# Designing an antibody against a DUF2470 protein

A histidine in a short loop between helices marks this site, with aspartates on one side and hydrophobic residues on the other. It belongs to the target, a DUF2470 domain-containing protein from Synechococcales. The binder is an antibody Fv.

Target sequence: MAAEPLTPAISERICRHMNDDHSDAVLRYAHHYGGLTSATAASMTGVTAEAMTLEVNGETLSIPFDHMLTDSEDAHRTLVAMLRAMPAGADQGES

Starting design: VH: QITLKESGPTLVKPTQTLTLTCTFSGFSLEIDEASASWIRQPPGKALEWLALISYSGEKFNNPSLKSRLTVTKDTSKNQVVLTMTNMDPVDTATYYCARVDPFDAADYWGQGTLVTVSS VL: DIQMTQSPSSLSTSVGDRVTITCRASQGIGRHLAWYQQKPGKAPKLLIYETYSRFSGVASRFSGSGSGTDFTFTISSLQPEDVATYFCQQSSELPSTFGQGTKLEIK

Co-folded model of the target and the binder:
Amino acid sequence: MAAEPLTPAISERICRHMNDDHSDAVLRYAHHYGGLTSATAASMTGVTAEAMTLEVNGETLSIPFDHMLTDSEDAHRTLVAMLRAMPAGADQGES
Amino acid sequence: QITLKESGPTLVKPTQTLTLTCTFSGFSLEIDEASASWIRQPPGKALEWLALISYSGEKFNNPSLKSRLTVTKDTSKNQVVLTMTNMDPVDTATYYCARVDPFDAADYWGQGTLVTVSS
Amino acid sequence: DIQMTQSPSSLSTSVGDRVTITCRASQGIGRHLAWYQQKPGKAPKLLIYETYSRFSGVASRFSGSGSGTDFTFTISSLQPEDVATYFCQQSSELPSTFGQGTKLEIK
Repeated sequence: MAAEPLTPAISERICRHMNDDHSDAVLRYAHHYGGLTSATAASMTGVTAEAMTLEVNGETLSIPFDHMLTDSEDAHRTLVAMLRAMPAGADQGES
Repeated sequence: QITLKESGPTLVKPTQTLTLTCTFSGFSLEIDEASASWIRQPPGKALEWLALISYSGEKFNNPSLKSRLTVTKDTSKNQVVLTMTNMDPVDTATYYCARVDPFDAADYWGQGTLVTVSS
Repeated sequence: DIQMTQSPSSLSTSVGDRVTITCRASQGIGRHLAWYQQKPGKAPKLLIYETYSRFSGVASRFSGSGSGTDFTFTISSLQPEDVATYFCQQSSELPSTFGQGTKLEIK
């Protein structure tokens, strides 16, 4: 089966992909959902059914999802949806 | 380091069937939940999307080529295979495989293999 | 199928100049648009996904904007290593389709 339950191993895999390939998106999650607009870097350290966890300047930031994630497919869809829900460029990329 | 490599014949005669294999290194088709796509580029022309096989095994073919294309995945070998029947000289192109991530971006590409269809 | 039309088809400009390439979709595609760079004899490299998001490792001089049917790719200050063909891709519906490309050269 393609969809996997959200185990610690699956969480690590999602975080690695986001940090390696989508680090600008991770920073934007911290800015937009976490309100840490002065942050210059962020990393994703965990994904549970309830929330993603980021590390920003040595501090832990928890960003809740709008629903309980059911599996790894739902985690990916939700992360993509959260990026798409941000204002297009005007708040972030102009500066 | 993630790499993809296409392998298979570089010269095919008209009407023959082309089989190309994409081998992934540095990431696992079974574990890492990524999709794979086949794309071709005729010399000097635009890229054409051919097929996608999702990490869950769902298959999607370009409708313009639908009955000619078969895509399969062998996770034990970390490979994706494209089969294309009834080759014609207009199918001469560089064939690429690519990884597609959840953001629908083809983020890593193989170097491509030129397939020439000629008598 | 959704047709993607790029303009211009080729462009010649100077190092340091701002470069703008546009892509128009034949119907609305939301933000499901990517931009790629392709050098001769090489595979494409992803620069921008989801219209304006840079792939990791991509220089900040590359940016994207737009929505719906009209999209723009910008290089804020052209560098010698940016000589390549650039093209867009929609992934809003299958089959995914690509623009015909814009060949960028330095005068």

Binder residues carry H: (heavy chain) or L: (light chain), while target residues, such as that histidine, His22, have no prefix. Numbering is sequential along each chain. Every structure here, and every gain, loss or tie, is computed rather than measured. Each trial modifies the incumbent, the best design so far, and only improvements carry forward.

## Trial 1: L:Y49Q

Can glutamine replace this framework tyrosine?

Prediction: Binding is greatly reduced. L:Tyr49 lies against His22 and hydrogen-bonds to it. Glutamine yields no reliable model of the complex, perhaps because it lacks the broad ring.

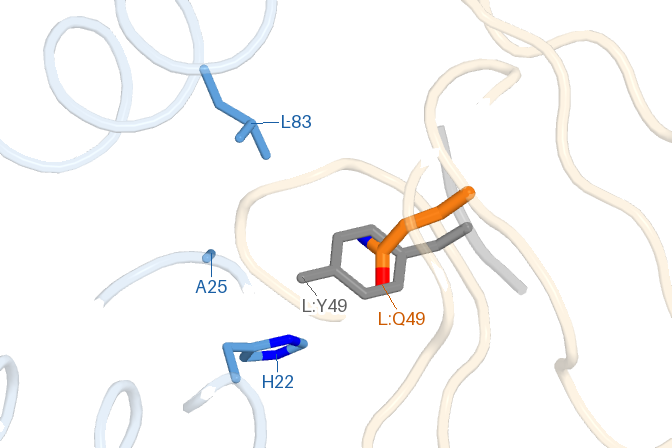
L:Y49Q near His22, Ala25 and Leu83, with the old side chain gray, the new one orange and target residues blue. Throughout, dashed lines are the polar contacts of just the one model drawn; the text follows the consensus of the predictions, so the two can differ.

## Trial 2: L:R31W

What does tryptophan do in CDR-L1?

Prediction: The variant scores far below the incumbent. L:Arg31 hydrogen-bonds to the backbone of Arg84 and Met86 and touches Ala88. With tryptophan the binder's placement becomes uncertain; the rigid bulk may fit poorly.

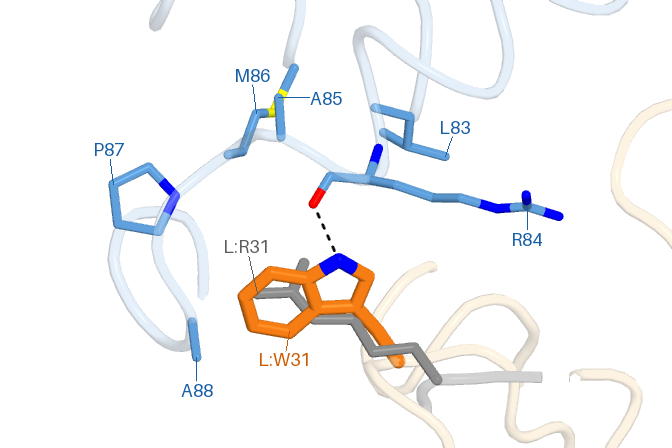
L:R31W near Arg84, Met86 and Ala88.

## Trial 3: L:Y49H

Can a smaller aromatic ring partner His22?

Prediction: Histidine is expected to weaken binding greatly. No dependable structure emerges, suggesting that it cannot reproduce tyrosine's packing against His22.

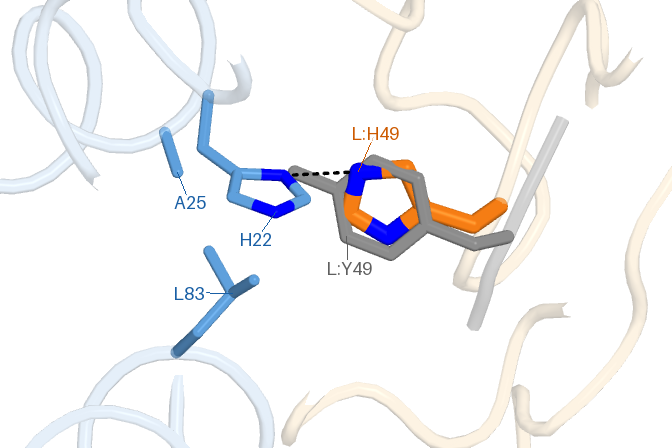
L:Y49H near His22, Ala25 and Leu83.

## Trial 4: H:D104R

What follows a charge reversal in CDR-H3?

Prediction: The substitution is very harmful. H:Asp104 only grazes Arg84, and the arginine variant cannot be placed reliably. Repulsion between the positive charges is a plausible cause.

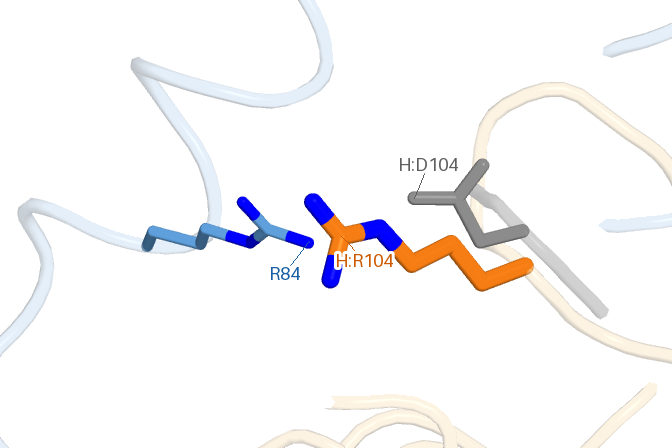
H:D104R near Arg84.

## Trial 5: H:P102F

How does phenylalanine compare with proline in CDR-H3?

Prediction: Binding is improved, and this becomes the incumbent. H:Pro102 rests against His17 and His76. Phenylalanine keeps both and reaches Met18, Leu79 and Val80, probably burying more hydrophobic surface. H:Asp101 also gains a hydrogen bond to His17.

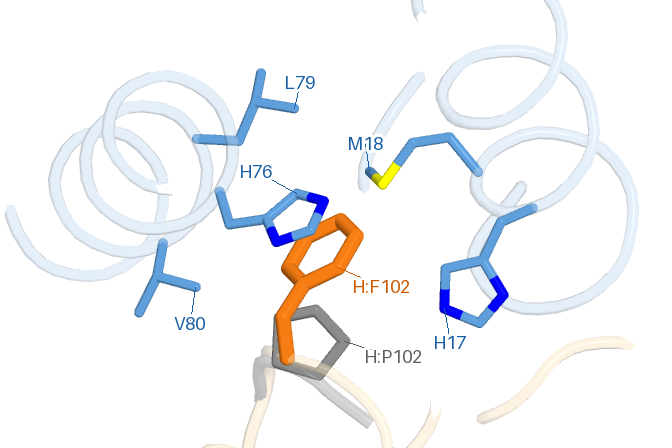
H:P102F among His17, Met18, His76, Leu79 and Val80.

## Trial 6: L:S53F

What if phenylalanine replaces a serine in CDR-L2?

Prediction: The variant scores above the incumbent and succeeds it. Serine's hydrogen bond to Arg28 gives way to packing against Ala25, Arg28, Leu83 and Met86. Covering this largely nonpolar patch apparently outweighs losing that bond and L:Arg31's contact with Ala88.

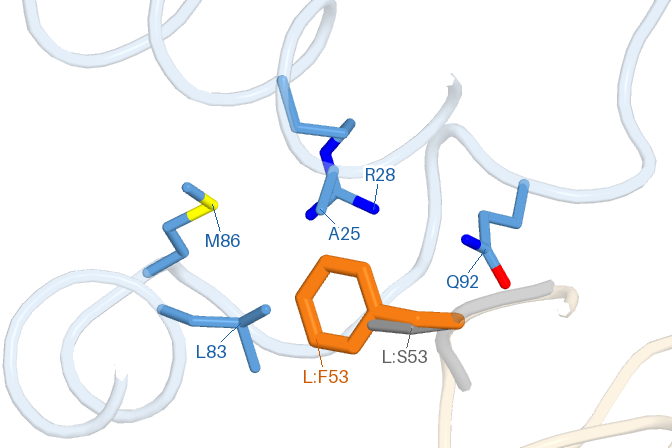
L:S53F among Ala25, Arg28, Leu83 and Met86.

## Trial 7: H:F103I

Can isoleucine stand in for this CDR-H3 ring?

Prediction: The design is expected to bind more weakly. H:Phe103 touches Met18, His22, Val80 and Leu83, whereas isoleucine reaches only His22 and Val80, probably underfilling the space. H:Phe102 also loses Leu79, and salt bridges to Arg16 and Asp24 disappear.

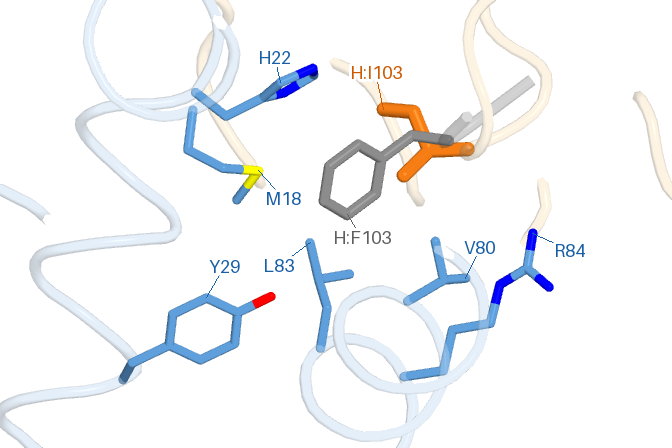
H:F103I among Met18, His22, Val80 and Leu83.

## Trial 8: H:E33R + L:H32Q + L:Y49L + L:F53L

What happens when a CDR-H1 charge reversal accompanies replacement of light-chain rings?

Prediction: Binding is essentially unchanged, so the incumbent stays. H:Arg33 trades glutamate's salt bridge with Arg13 for bridges with Glu4 and Glu73. L:Gln32 and L:Leu49 still touch Arg84 and His22, respectively, without the hydrogen bonds, and L:Leu53 loses Met86. Gains may mask losses, but nonpolar packing seems to matter more than hydrogen bonding at L:49.

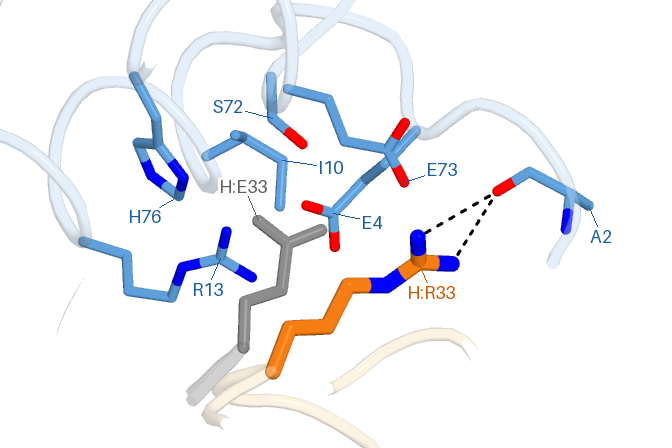
H:E33R near Glu4, Arg13 and Glu73.

## Trial 9: H:F103K + L:F53T

Can polar side chains take over from these phenylalanines?

Prediction: The pair scores far below the incumbent. Both rings cover nonpolar surface around Leu83, and the variant has no trustworthy bound structure. Burying lysine's charge and shrinking to threonine could each be costly.

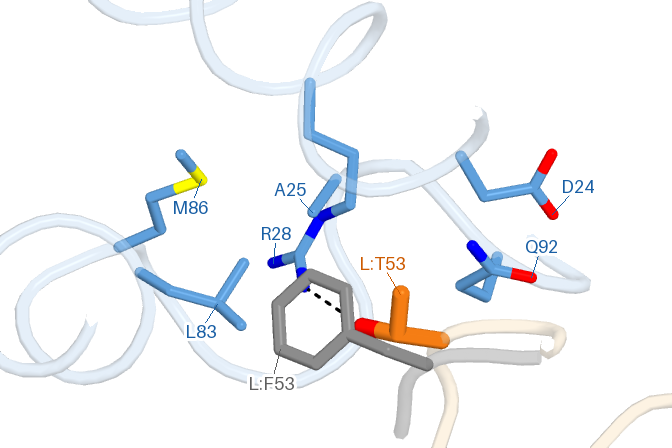
L:F53T near Ala25, Arg28, Leu83 and Met86.

## Trial 10: L:R54S

Does this CDR-L2 position need its charge?

Prediction: Serine is harmless but no better, and is not kept. Arginine's salt bridge with Asp24 is replaced by packing and a backbone hydrogen bond there, while the L:Tyr52 backbone bonds to Arg28. These contacts may compensate.

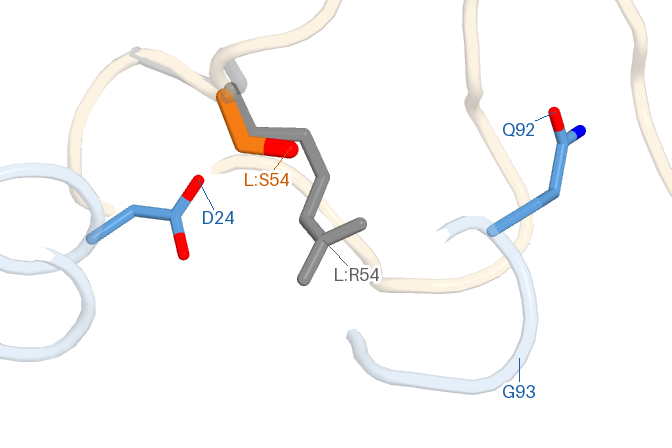
L:R54S near Asp24.

## Trial 11: H:I31Y + L:S56Y

How do tyrosines fare in CDR-H1 and CDR-L2?

Prediction: Together they are expected to weaken binding sharply. H:Tyr31 keeps isoleucine's backbone hydrogen bond to Arg13. L:Ser56 hydrogen-bonds to the target backbone from Asp20 to Ser23 and to the Ser23 side chain, whereas tyrosine merely leans on Asp21. Losing that network is a likely contributor, though the Asp24 salt bridge and L:Phe53's contact with Met86 also go.

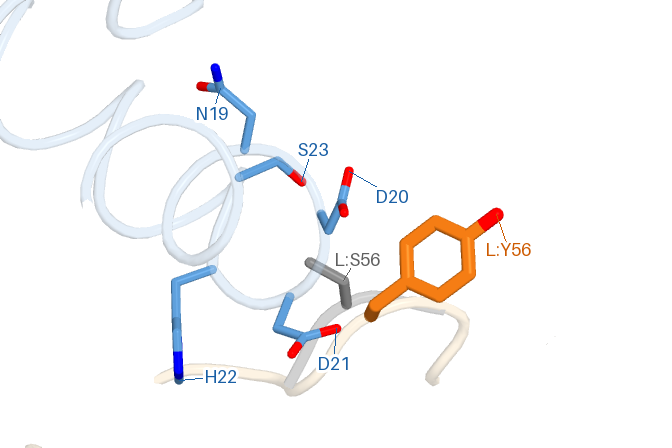
L:S56Y beside Asp20, Asp21, His22 and Ser23.

## Trial 12: H:E33D + L:R31N + L:H32Q + L:Y52S

What comes of mostly smaller polar residues across CDR-H1, CDR-L1 and CDR-L2?

Prediction: The set is expected to strengthen binding, and all four carry forward. L:Ser52 hydrogen-bonds to Arg28 through side chain and backbone, replacing tyrosine's contacts with Ala88, Gly89 and Gln92. H:Asp33 keeps the Arg13 salt bridge but loses Ser72. L:Asn31 and L:Gln32 give up hydrogen bonds around Arg84, and L:Arg54 swaps its Asp24 salt bridge for a backbone bond. The Arg28 bonds may help, but no substitution is isolated.

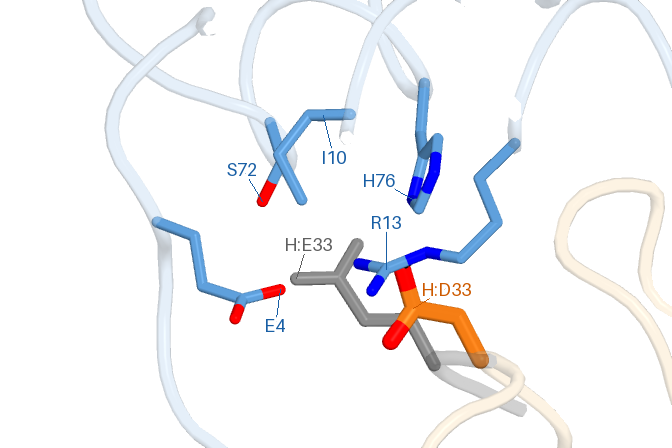
H:E33D near Arg13, Ser72 and His76.

## Trial 13: H:Y108K

Does a CDR-H3 lysine suit the acidic side of the site?

Prediction: The variant scores about level with the incumbent, which stays. H:Tyr108 touches and hydrogen-bonds to Asp21, while lysine finds no lasting partner. The tyrosine's contacts therefore look dispensable.

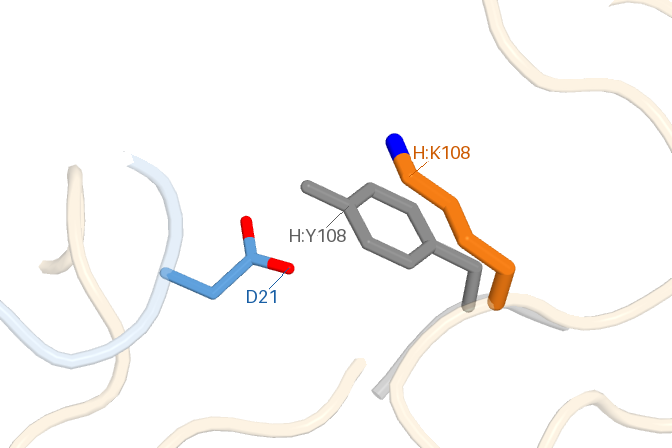
H:Y108K near Asp21.

## Trial 14: L:S56Y

What does this tyrosine do alone?

Prediction: Binding is reduced. Tyrosine lies against Asp20 and Asp21 and keeps the backbone-to-backbone bond with Asp21, but serine's side-chain hydrogen bonds vanish. Its hydroxyl probably sits too far out to replace them.

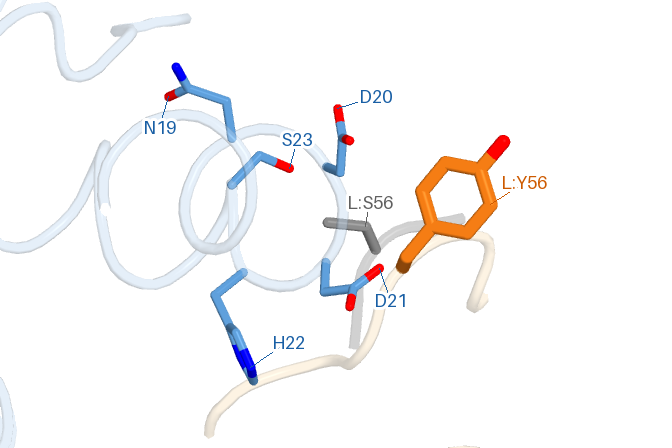
L:S56Y beside Asp20, Asp21, His22 and Ser23.

## Trial 15: H:I31G + H:D107G

What if side chains are removed from CDR-H1 and CDR-H3?

Prediction: The design is expected to bind more tightly and becomes the incumbent. Neither glycine holds a target contact. H:Ile31's backbone bond to Arg13 goes, as does H:Asp107's close approach to Asp21, while H:Asp32 gains a hydrogen bond to Ser72 and loses its Arg16 salt bridge. Relieved repulsion or loop flexibility may contribute, but other acidic pairs draw close, leaving the cause uncertain.

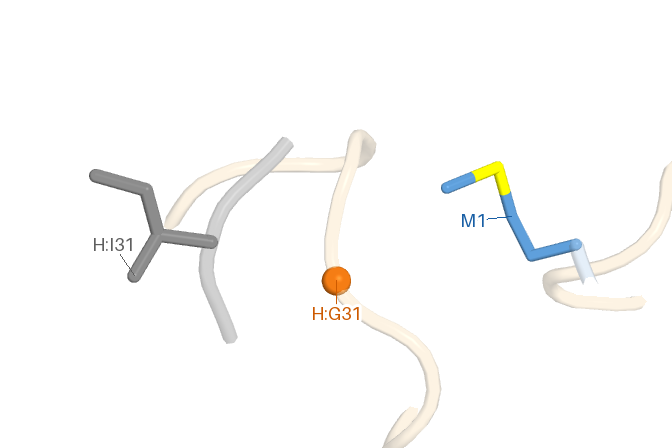
H:I31G with Met1.

## Trial 16: H:E30V + H:D33W + L:S52Q + L:R54Y

How does a less charged, bulkier set fare in CDR-H1 and CDR-L2?

Prediction: Binding is about the same, and the incumbent stands. Where the acids made only glancing contact, H:Val30 meets Met1, and H:Trp33 bonds to Glu4 and covers Ile10, Arg13, Ile14, Ser72 and His76. L:Gln52 keeps a side-chain bond to Arg28, loses the backbone one and reaches Pro87. L:Tyr54 touches Asp24 without the salt bridge arginine has regained. The contacts do not explain why the added packing brings no gain.

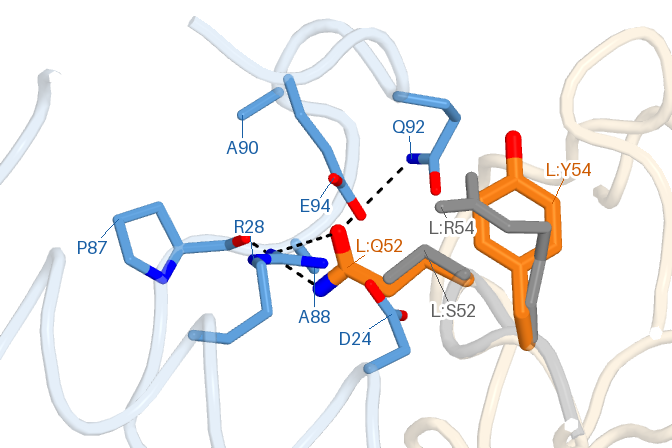
L:S52Q + L:R54Y near Asp24, Arg28 and Pro87.

## Trial 17: H:D101H

Can histidine replace this CDR-H3 aspartate?

Prediction: The substitution scores far below the incumbent. H:Asp101 hydrogen-bonds to His17 and His22, but histidine retains only His17. H:Phe102 loses Leu79 and L:Arg54 its salt bridge. Linking the target histidines appears worth the aspartate's closeness to Asp21.

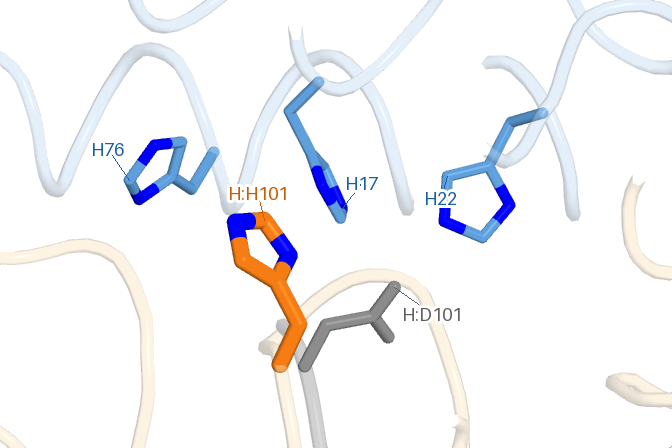
H:D101H near His17, His22 and His76.

## The final design

The best design comes from trial 15 and is predicted to bind far more tightly than the start. It carries H:I31G + H:E33D + H:P102F + H:D107G + L:R31N + L:H32Q + L:Y52S + L:S53F.

Final sequence: VH: QITLKESGPTLVKPTQTLTLTCTFSGFSLEGDDASASWIRQPPGKALEWLALISYSGEKFNNPSLKSRLTVTKDTSKNQVVLTMTNMDPVDTATYYCARVDFFDAAGYWGQGTLVTVSS VL: DIQMTQSPSSLSTSVGDRVTITCRASQGIGNQLAWYQQKPGKAPKLLIYETSFRFSGVASRFSGSGSGTDFTFTISSLQPEDVATYFCQQSSELPSTFGQGTKLEIK

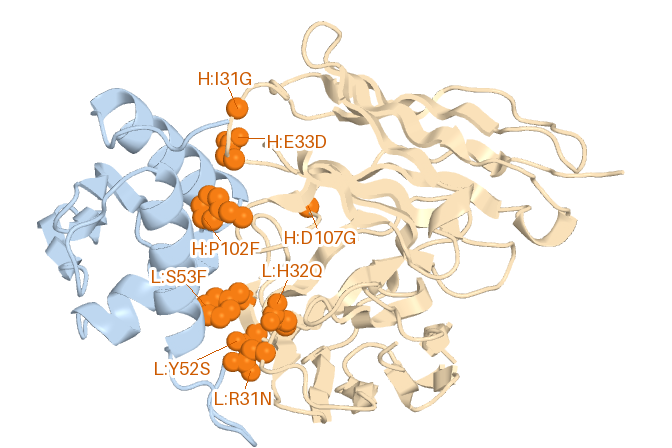
The final complex, with the target pale blue, the binder pale orange and side chains that differ from the start as orange spheres.

## What this target wants

The predictions favor an interface carried by CDR-H3 and CDR-L2. Phenylalanines at H:102, H:103 and L:53 cover the nonpolar surface formed by Met18, Ala25, Leu79, Val80, Leu83 and Met86. Around His22, they favor short, well-placed polar groups: aspartate at H:101 to link the histidines, and serine at L:56 to grip the backbone. L:49 suits tyrosine, with leucine tolerated in one combination.

The edges allow more freedom. H:33, H:108 and L:54 accept quite different side chains, while glycines at H:31 and H:107 and serine at L:52 are supported only as parts of groups.

The predictions argue against glutamine or histidine at L:49, tryptophan at L:31, tyrosine at L:56, histidine at H:101, arginine at H:104 near Arg84, and giving up the aromatic ring at H:103.